# Designing a minibinder against a RelE/ParE family toxin

A phenylalanine sits on a strand of the target, beside helices rich in lysine, so greasy and charged surfaces lie side by side. The target is a bacterial toxin of the RelE/ParE family, from a type II toxin-antitoxin system, and the binder is a 76-residue miniprotein.

Target sequence: MSLFTVLFTRSAKKDIDKLDSITKKRLKKKLEIYSQDPLPYSKKLVNSKVGEYRWRIGNHRVVFDLDQDKKQIVVLRI

Starting binder: MTAIDAFFDAIEDPERFAAFERRARRLVRRARRLGLSDDDVIRDGPVVVRRRRGGGFVAPDPDDYEDFLFVFDDDQ

In silico complex, binder last:
């Protein structure tokens, strides 16, 4: 089983609260898809103090850390 | 229902999310008393607390929730 658990930081939740309902639905749908295999569509962030990787979803960047040992995706910012 | 579904449903209900946050704060206080390291993960029902890996952040203070992680897991 290759399912990753998606965890949300408090900052990520605050970012999500600012989104309109259409954008939230798109975000949720993309998260469900990308969490099954998080790296192929990601870009590694170089010299970032915010996080390790990002996905692009519409006009938003989802910044996350990845823990492969614990099978966790930690969403930091959107 | 996935964990992602559960999270998005919970954030639409301020009272449910406030209850979730109260449990998370209690868990953070307990984690601080136990002296957990950056790699530690603890769980109390649907609440998961984890410090950010890589040593860039230490959260010994309950008020530093920004690096604490939430999971709503109905499979418990």
């Amino acid at each position: 089983m290759s399912l990753f658990t998606v965890l949300f930081t408090r900052s990520a939740k605050k970012d999500i609260d600012k989104l309109d309902s259409i954008t939230k639905k798109r975000l949720k749908k993309k998260l469900e898809i990308y969490s099954q295999d998080p790296l192929p569509y990601s870009k590694k962030l170089v010299n970032s103090k915010v996080g390790e990787y990002r996905w692009r979803i519409g006009n938003h960047r989802v910044v996350f850390d990845l823990d492969q040992d614990k099978k966790q995706i930690v969403v930091l910012r959107i | 229902m996935t964990a992602i579904d559960a999270f998005f449903d919970a954030i639409e209900d301020p009272e449910r999310f406030a209850a979730f946050e109260r449990r998370a704060r209690r868990l953070v206080r307990r984690a601080r008393r136990l002296g957990l390291s950056d790699d530690d993960v603890i769980r109390d029902g649907p609440v998961v607390v984890r410090r950010r890996r890589g040593g860039g952040f230490v959260a010994p203070d309950p008020d530093d929730y920004e690096d604490f992680l939430f999971v709503f897991d109905d499979d418990q």

Each candidate is made from the best design so far, called the reference, and compared with it. All structures and binding outcomes here are computer predictions, with a model's rating of the interface standing in for measurement.

## The second strand and the helices

Problem: What happens when Arg50, on the binder's second strand, changes to Lys?

Solution: Predicted binding is about the same, so Arg stays. Lys keeps the salt bridge to target Asp67 and the hydrogen bond to Gln72, while its packing moves from Asp67 to Leu7 and Gln72. Either positive side chain seems to serve.

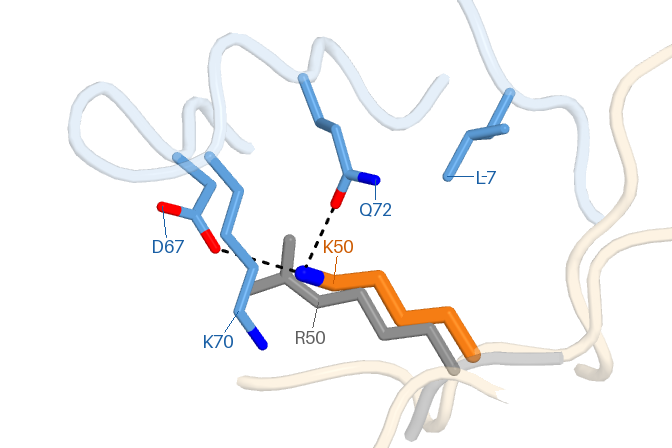
Binder Arg50 to Lys, with the old side chain gray, the new one orange, and target Leu7, Asp67, Lys70 and Gln72 blue. Only one of the repeated predictions is pictured each time, with dashes for its possible hydrogen bonds; some don't hold up in repeat predictions, and the text doesn't count them.

Problem: How does Phe8 to Asp, in the binder's first helix, fare?

Solution: It is predicted to weaken binding greatly. The ring lies against target Lys24, Leu27, Lys28 and Leu31, and with Asp the binder cannot be placed reliably. A short, charged group probably suits this bed of leucines and lysine carbon chains poorly.

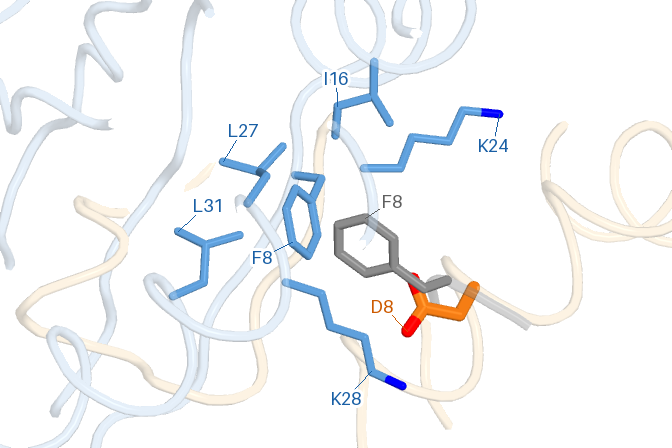
Binder Phe8 to Asp, laid onto the earlier pose, with target Phe8, Ile16, Lys24, Leu27, Lys28 and Leu31.

Problem: What about Phe17 to Leu, in the binder's second helix?

Solution: This candidate is inferior by the score. Phe17 rests on target Lys13, and a flat ring may cover that long side chain better than Leu does. The new pose is too uncertain to check that idea.

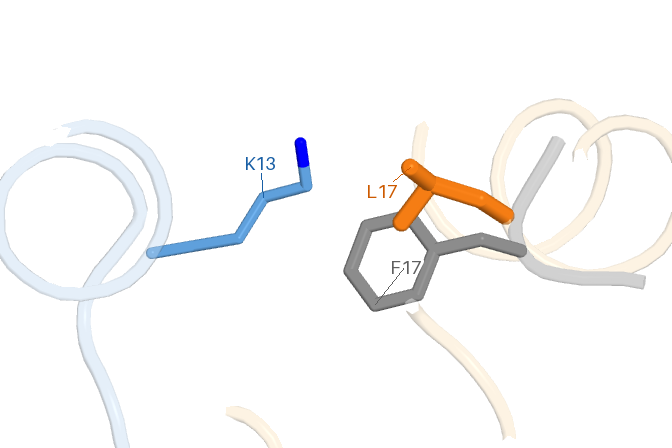
Binder Phe17 to Leu beside target Lys13.

## The tail and the polar contacts

Problem: What comes of Pro60 to Met in the binder's third strand, together with Asp73 to Glu in its tail?

Solution: The pair is predicted to strengthen binding greatly and becomes the reference. Asp73 has no lasting partner, whereas Glu, one carbon longer, packs against target Thr9 and hydrogen bonds to Ser11. Position 60 makes no steady contact either way.

The pose also shifts. Binder Phe70 gains target Thr9 and Lys13, and binder Val71 forms a backbone hydrogen bond with target Phe8, while salt bridges to target Lys24 and Asp67 disappear. Longer reach may help, but so may removing a proline from a strand.

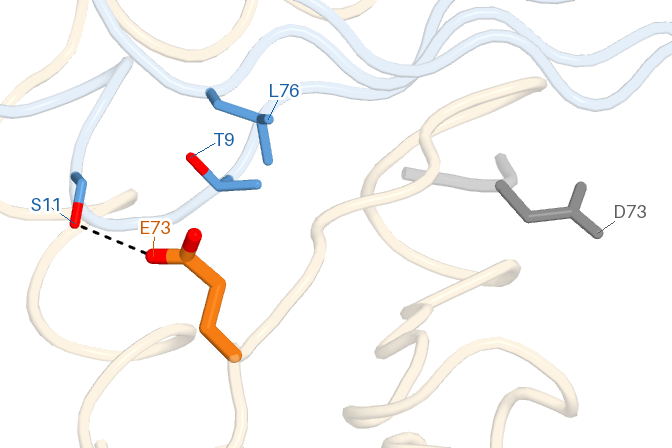
Binder Asp73 to Glu, with the old binder laid onto the new pose, near target Thr9, Ser11 and Leu76.

Problem: How does the binder respond to Asp39 to Lys in its first strand, plus Gln76 to Met at its end?

Solution: The score is essentially level, and neither change is kept. Position 39 loses its salt bridge to target Lys70, while Met76 brushes target Arg10 and Ser11, which Gln does not engage. The effects may be small, or may cancel.

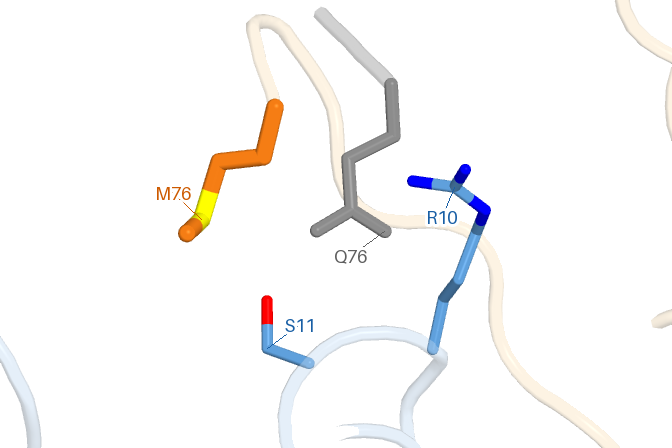
Binder Gln76 to Met near target Arg10 and Ser11.

Problem: What follows from Asp5 to Gln in the binder's first helix and Phe72 to Glu in its fourth strand?

Solution: Predicted binding weakens sharply. Gln5 replaces a salt bridge to target Lys28 with a hydrogen bond and packing, and removes a like charge near Glu32. Glu72 loses the ring's contact with target Arg10 and forms no salt bridge in return, while binder Val71 loses its backbone bond to that arginine. Loosening around Arg10 is a plausible cause, though either change could contribute.

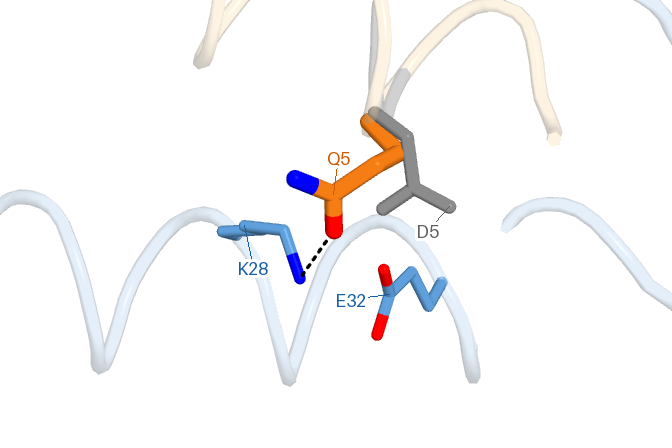
Binder Asp5 to Gln with target Lys28 and Glu32.

## Along the target's strands

Problem: What do Thr2 to Ser, near the binder's start, and Arg52 to Leu, on its second strand, do together?

Solution: The candidate is superior by the score, and both changes carry forward. Arg52 only grazes target Val74, whereas Leu settles against target Leu7, and neighbouring binder Arg53 gains a salt bridge to target Asp67. Position 2 has no stable contact in either form, so the hydrophobic pairing is the likelier explanation, though it is not tested alone.

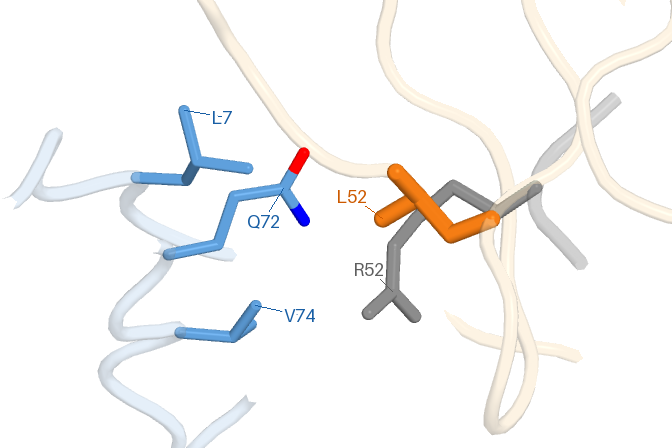
Binder Arg52 to Leu with target Leu7, Gln72 and Val74.

Problem: What is the effect of Val71 to Thr, on the binder's fourth strand?

Solution: It is predicted to weaken binding by a wide margin. Val touches target Leu7, Phe8, Thr9 and Val74, with backbone hydrogen bonds to Phe8 and Arg10. Thr retains only the Leu7 packing and the Phe8 bond, and salt bridges elsewhere are lost. The shapes are similar, which suggests that a hydroxyl is unwelcome where the strands pair.

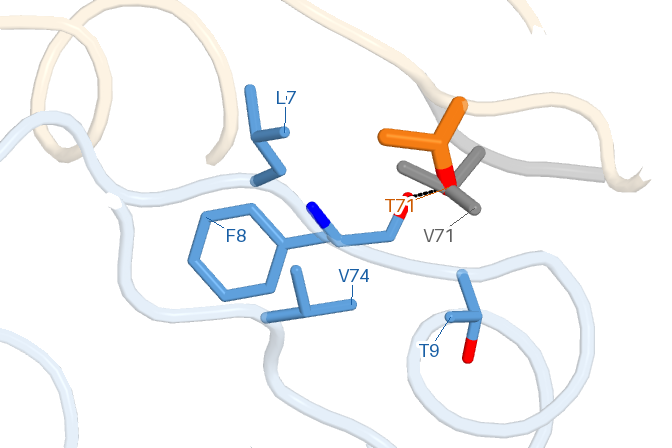
Binder Val71 to Thr with target Leu7, Phe8, Thr9 and Val74.

Problem: And next door on the binder, Phe70 to Tyr?

Solution: By the score, it is far inferior. Tyr still meets target Arg10 and Lys13 but leaves Thr9, and binder Val71 stops packing against target Phe8. The added hydroxyl may push the ring out of a snug position.

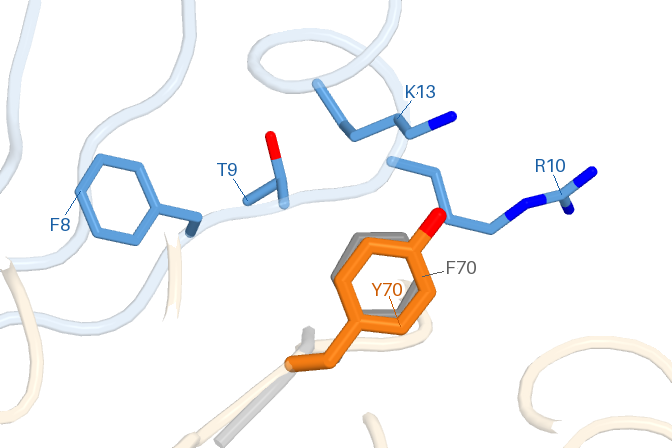
Binder Phe70 to Tyr with target Phe8, Thr9, Arg10 and Lys13.

Problem: How does Phe68 to Leu, in the binder loop before that strand, fare?

Solution: It is predicted to strengthen binding and joins the reference. Neither residue touches the target consistently, so the contacts do not explain the gain.

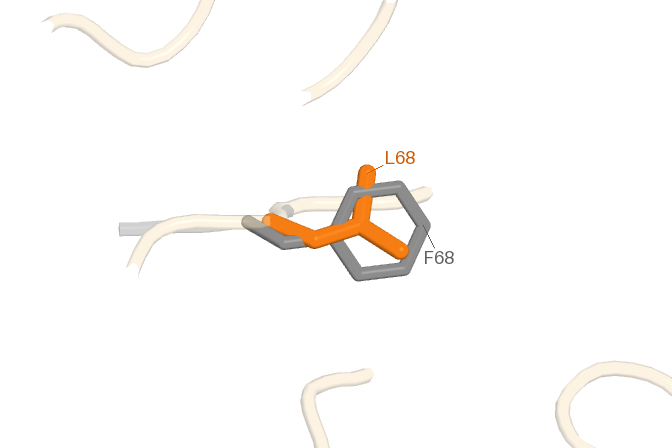
Binder Phe68 to Leu, with no target residue close enough to draw.

Problem: What happens with Asp39 to Trp and Leu52 to Ala, on the binder's first and second strands?

Solution: Predicted binding weakens. Trp gives up the salt bridge to target Lys70 without finding another partner, and Ala appears too short to reach target Leu7. Either loss could matter, although an earlier candidate sheds the same bridge at no net cost.

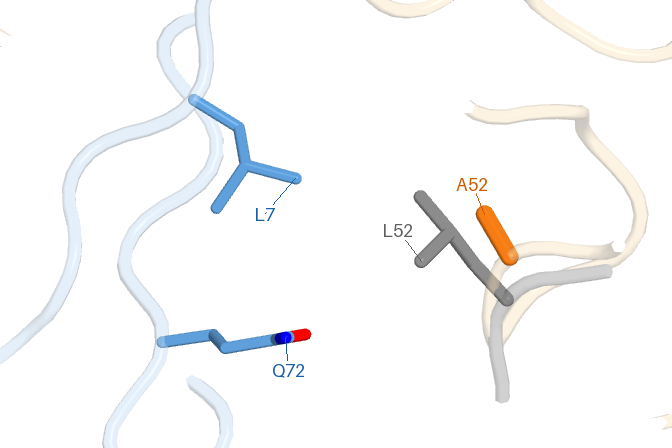
Binder Leu52 to Ala with target Leu7 and Gln72.

## The first helix

Problem: What do Phe7 to Met and Glu12 to Lys do in the binder's first helix?

Solution: Together they are inferior by the score. Phe7 spans target Phe8, Lys13 and Ile16, but Met misses Ile16, and the Phe8 rings of binder and target separate. Lys12 also loses Glu's faint contact with target Lys24, so the blame cannot be assigned to one change.

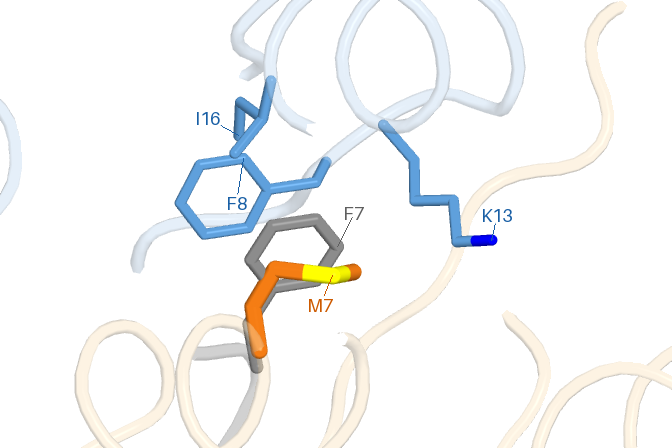
Binder Phe7 to Met with target Phe8, Lys13 and Ile16.

Problem: What about binder Phe7 to Ile, on its own?

Solution: This is predicted to weaken binding severely. Position 7 again loses target Ile16, and the Phe8 rings again part. Binder Ile4 and Ile11 pick up contacts in the same patch without making up the difference. The site seems to need the ring's size and shape as well as its greasiness.

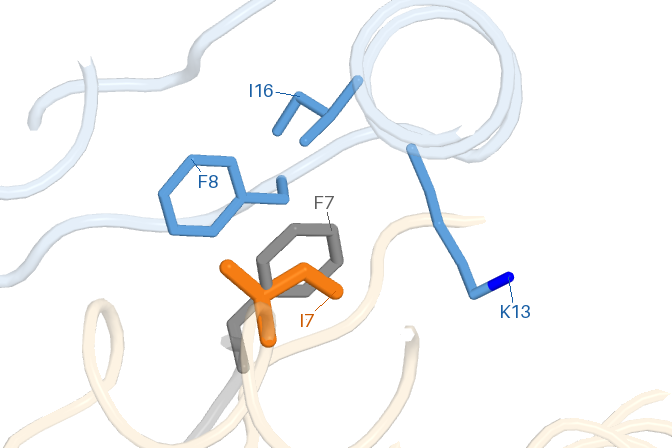
Binder Phe7 to Ile with target Phe8, Lys13 and Ile16.

## Around target Arg10 and Leu7

Problem: How does the binder fare with Arg16 to Ala in its second helix and Glu73 to Asp in its tail?

Solution: The candidate is far inferior by the score. Position 16 has no regular partner before or after, while Asp73 loses Glu's hydrogen bonds to target Thr9 and Ser11. This supports the idea that reach matters at 73, though a second change again accompanies it.

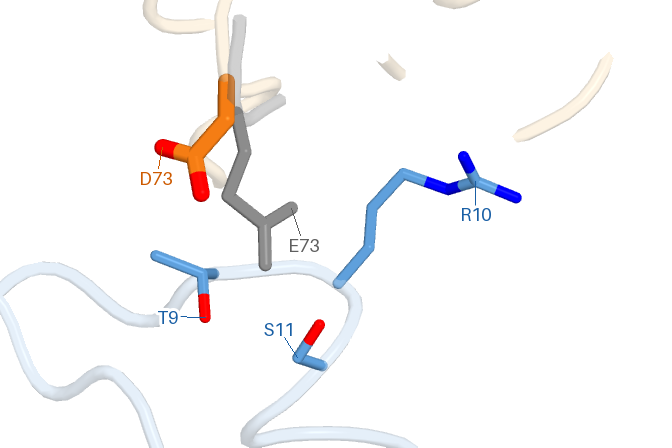
Binder Glu73 to Asp with target Thr9, Arg10 and Ser11.

Problem: What results from Glu21 to Lys in the binder's second helix, with Leu69 to Phe just before its fourth strand?

Solution: Predicted binding hardly moves, and the reference stands. Lys21 forfeits a salt bridge to target Arg10 and sits near the like charge of Lys13. Phe69 keeps contact with target Leu7 and adds Thr5. Extra packing may offset the poorer charge match.

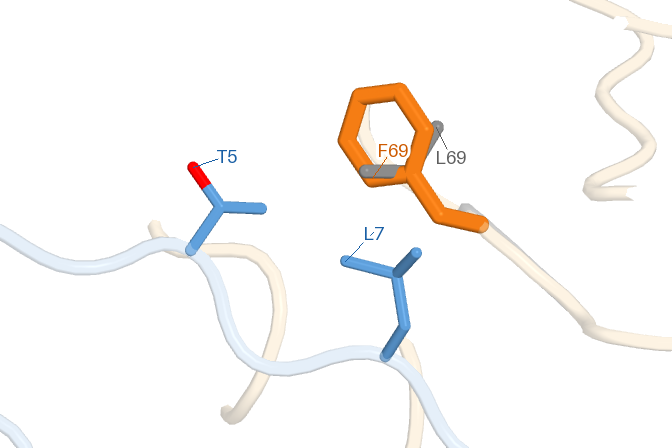
Binder Leu69 to Phe with target Thr5 and Leu7.

Problem: What does Leu52 to Tyr do on the binder's second strand?

Solution: It is predicted to weaken binding. Tyr lies against target Val74 instead of Leu7. A salt bridge to target Asp65 appears, but those to Asp69 and Lys70 go. Of Arg, Ala, Tyr and Leu at this position, only Leu engages target Leu7, which may explain its advantage.

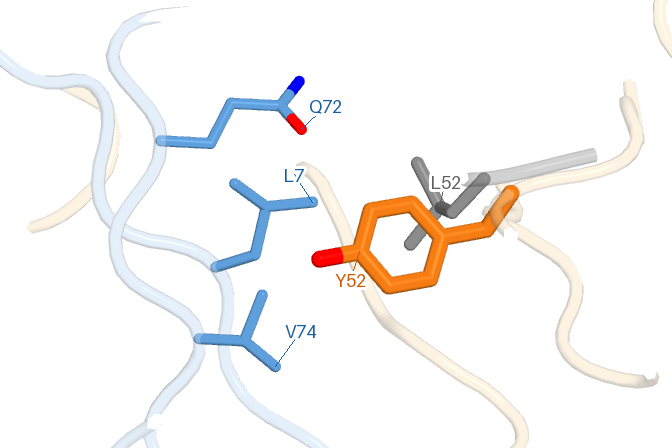
Binder Leu52 to Tyr with target Leu7, Gln72 and Val74.

## Helix against helix

Problem: What happens with Phe8 to Met in the binder's first helix and Glu21 to Asp in its second?

Solution: The pair is inferior by the score. Met holds on to target Ile16, Lys24 and Lys28 but loses Phe8, Leu27 and Leu31. Asp21 preserves the salt bridge to target Arg10, so thinner packing is the more likely cause, though it is not isolated.

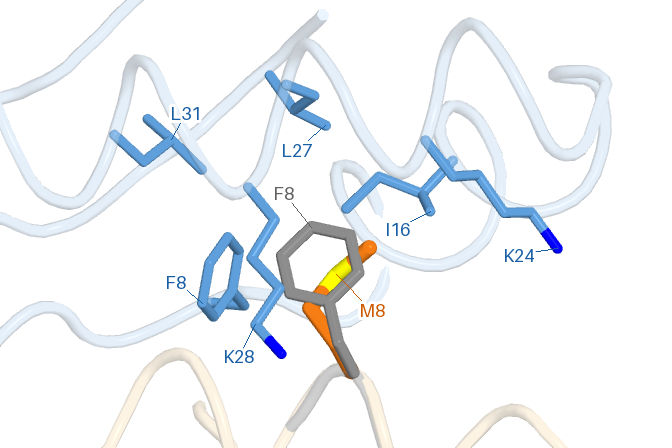
Binder Phe8 to Met with target Phe8, Ile16, Lys24, Leu27, Lys28 and Leu31.

## The whole interface

The best design combines Thr2 to Ser, Arg52 to Leu, Pro60 to Met, Phe68 to Leu and Asp73 to Glu. It is far superior to the start by the score, and its interface is modelled with confidence.

Final binder: MSAIDAFFDAIEDPERFAAFERRARRLVRRARRLGLSDDDVIRDGPVVVRRLRGGGFVAMDPDDYEDLLFVFEDDQ

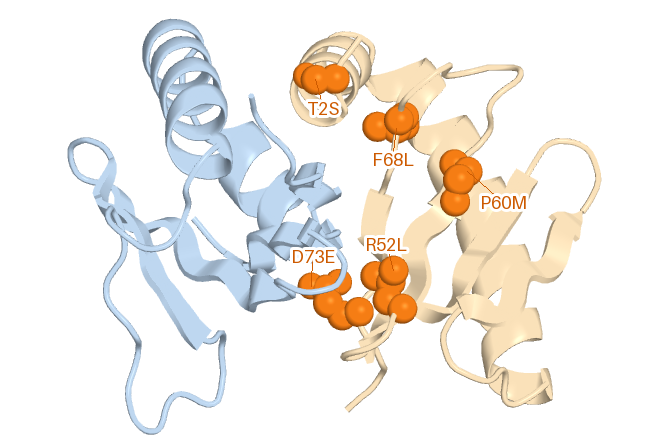
The final complex, with the target pale blue, the binder pale orange and side chains that differ from the start as orange spheres.

The predictions favor a binder that grips with both a helix and a strand. On the helix, Phe7 and Phe8 cover the target's own Phe8, Ile16 and nearby leucines and lysines, with binder Phe17 adding a ring against target Lys13. On the strand, nonpolar Val71 pairs with the target's backbone, while Phe70 and Phe72 lie against target Arg10.

Around this core, the favored designs have a medium-sized hydrophobic Leu52 against target Leu7, and a Glu73 long enough to reach target Thr9 and Ser11. Charged binder positions 21, 39 and 50 appear more forgiving. The predictions argue against replacing the interface rings with aliphatic or acidic side chains, adding hydroxyls at 70 or 71, making 52 much smaller or bulkier, and shortening the acid at 73.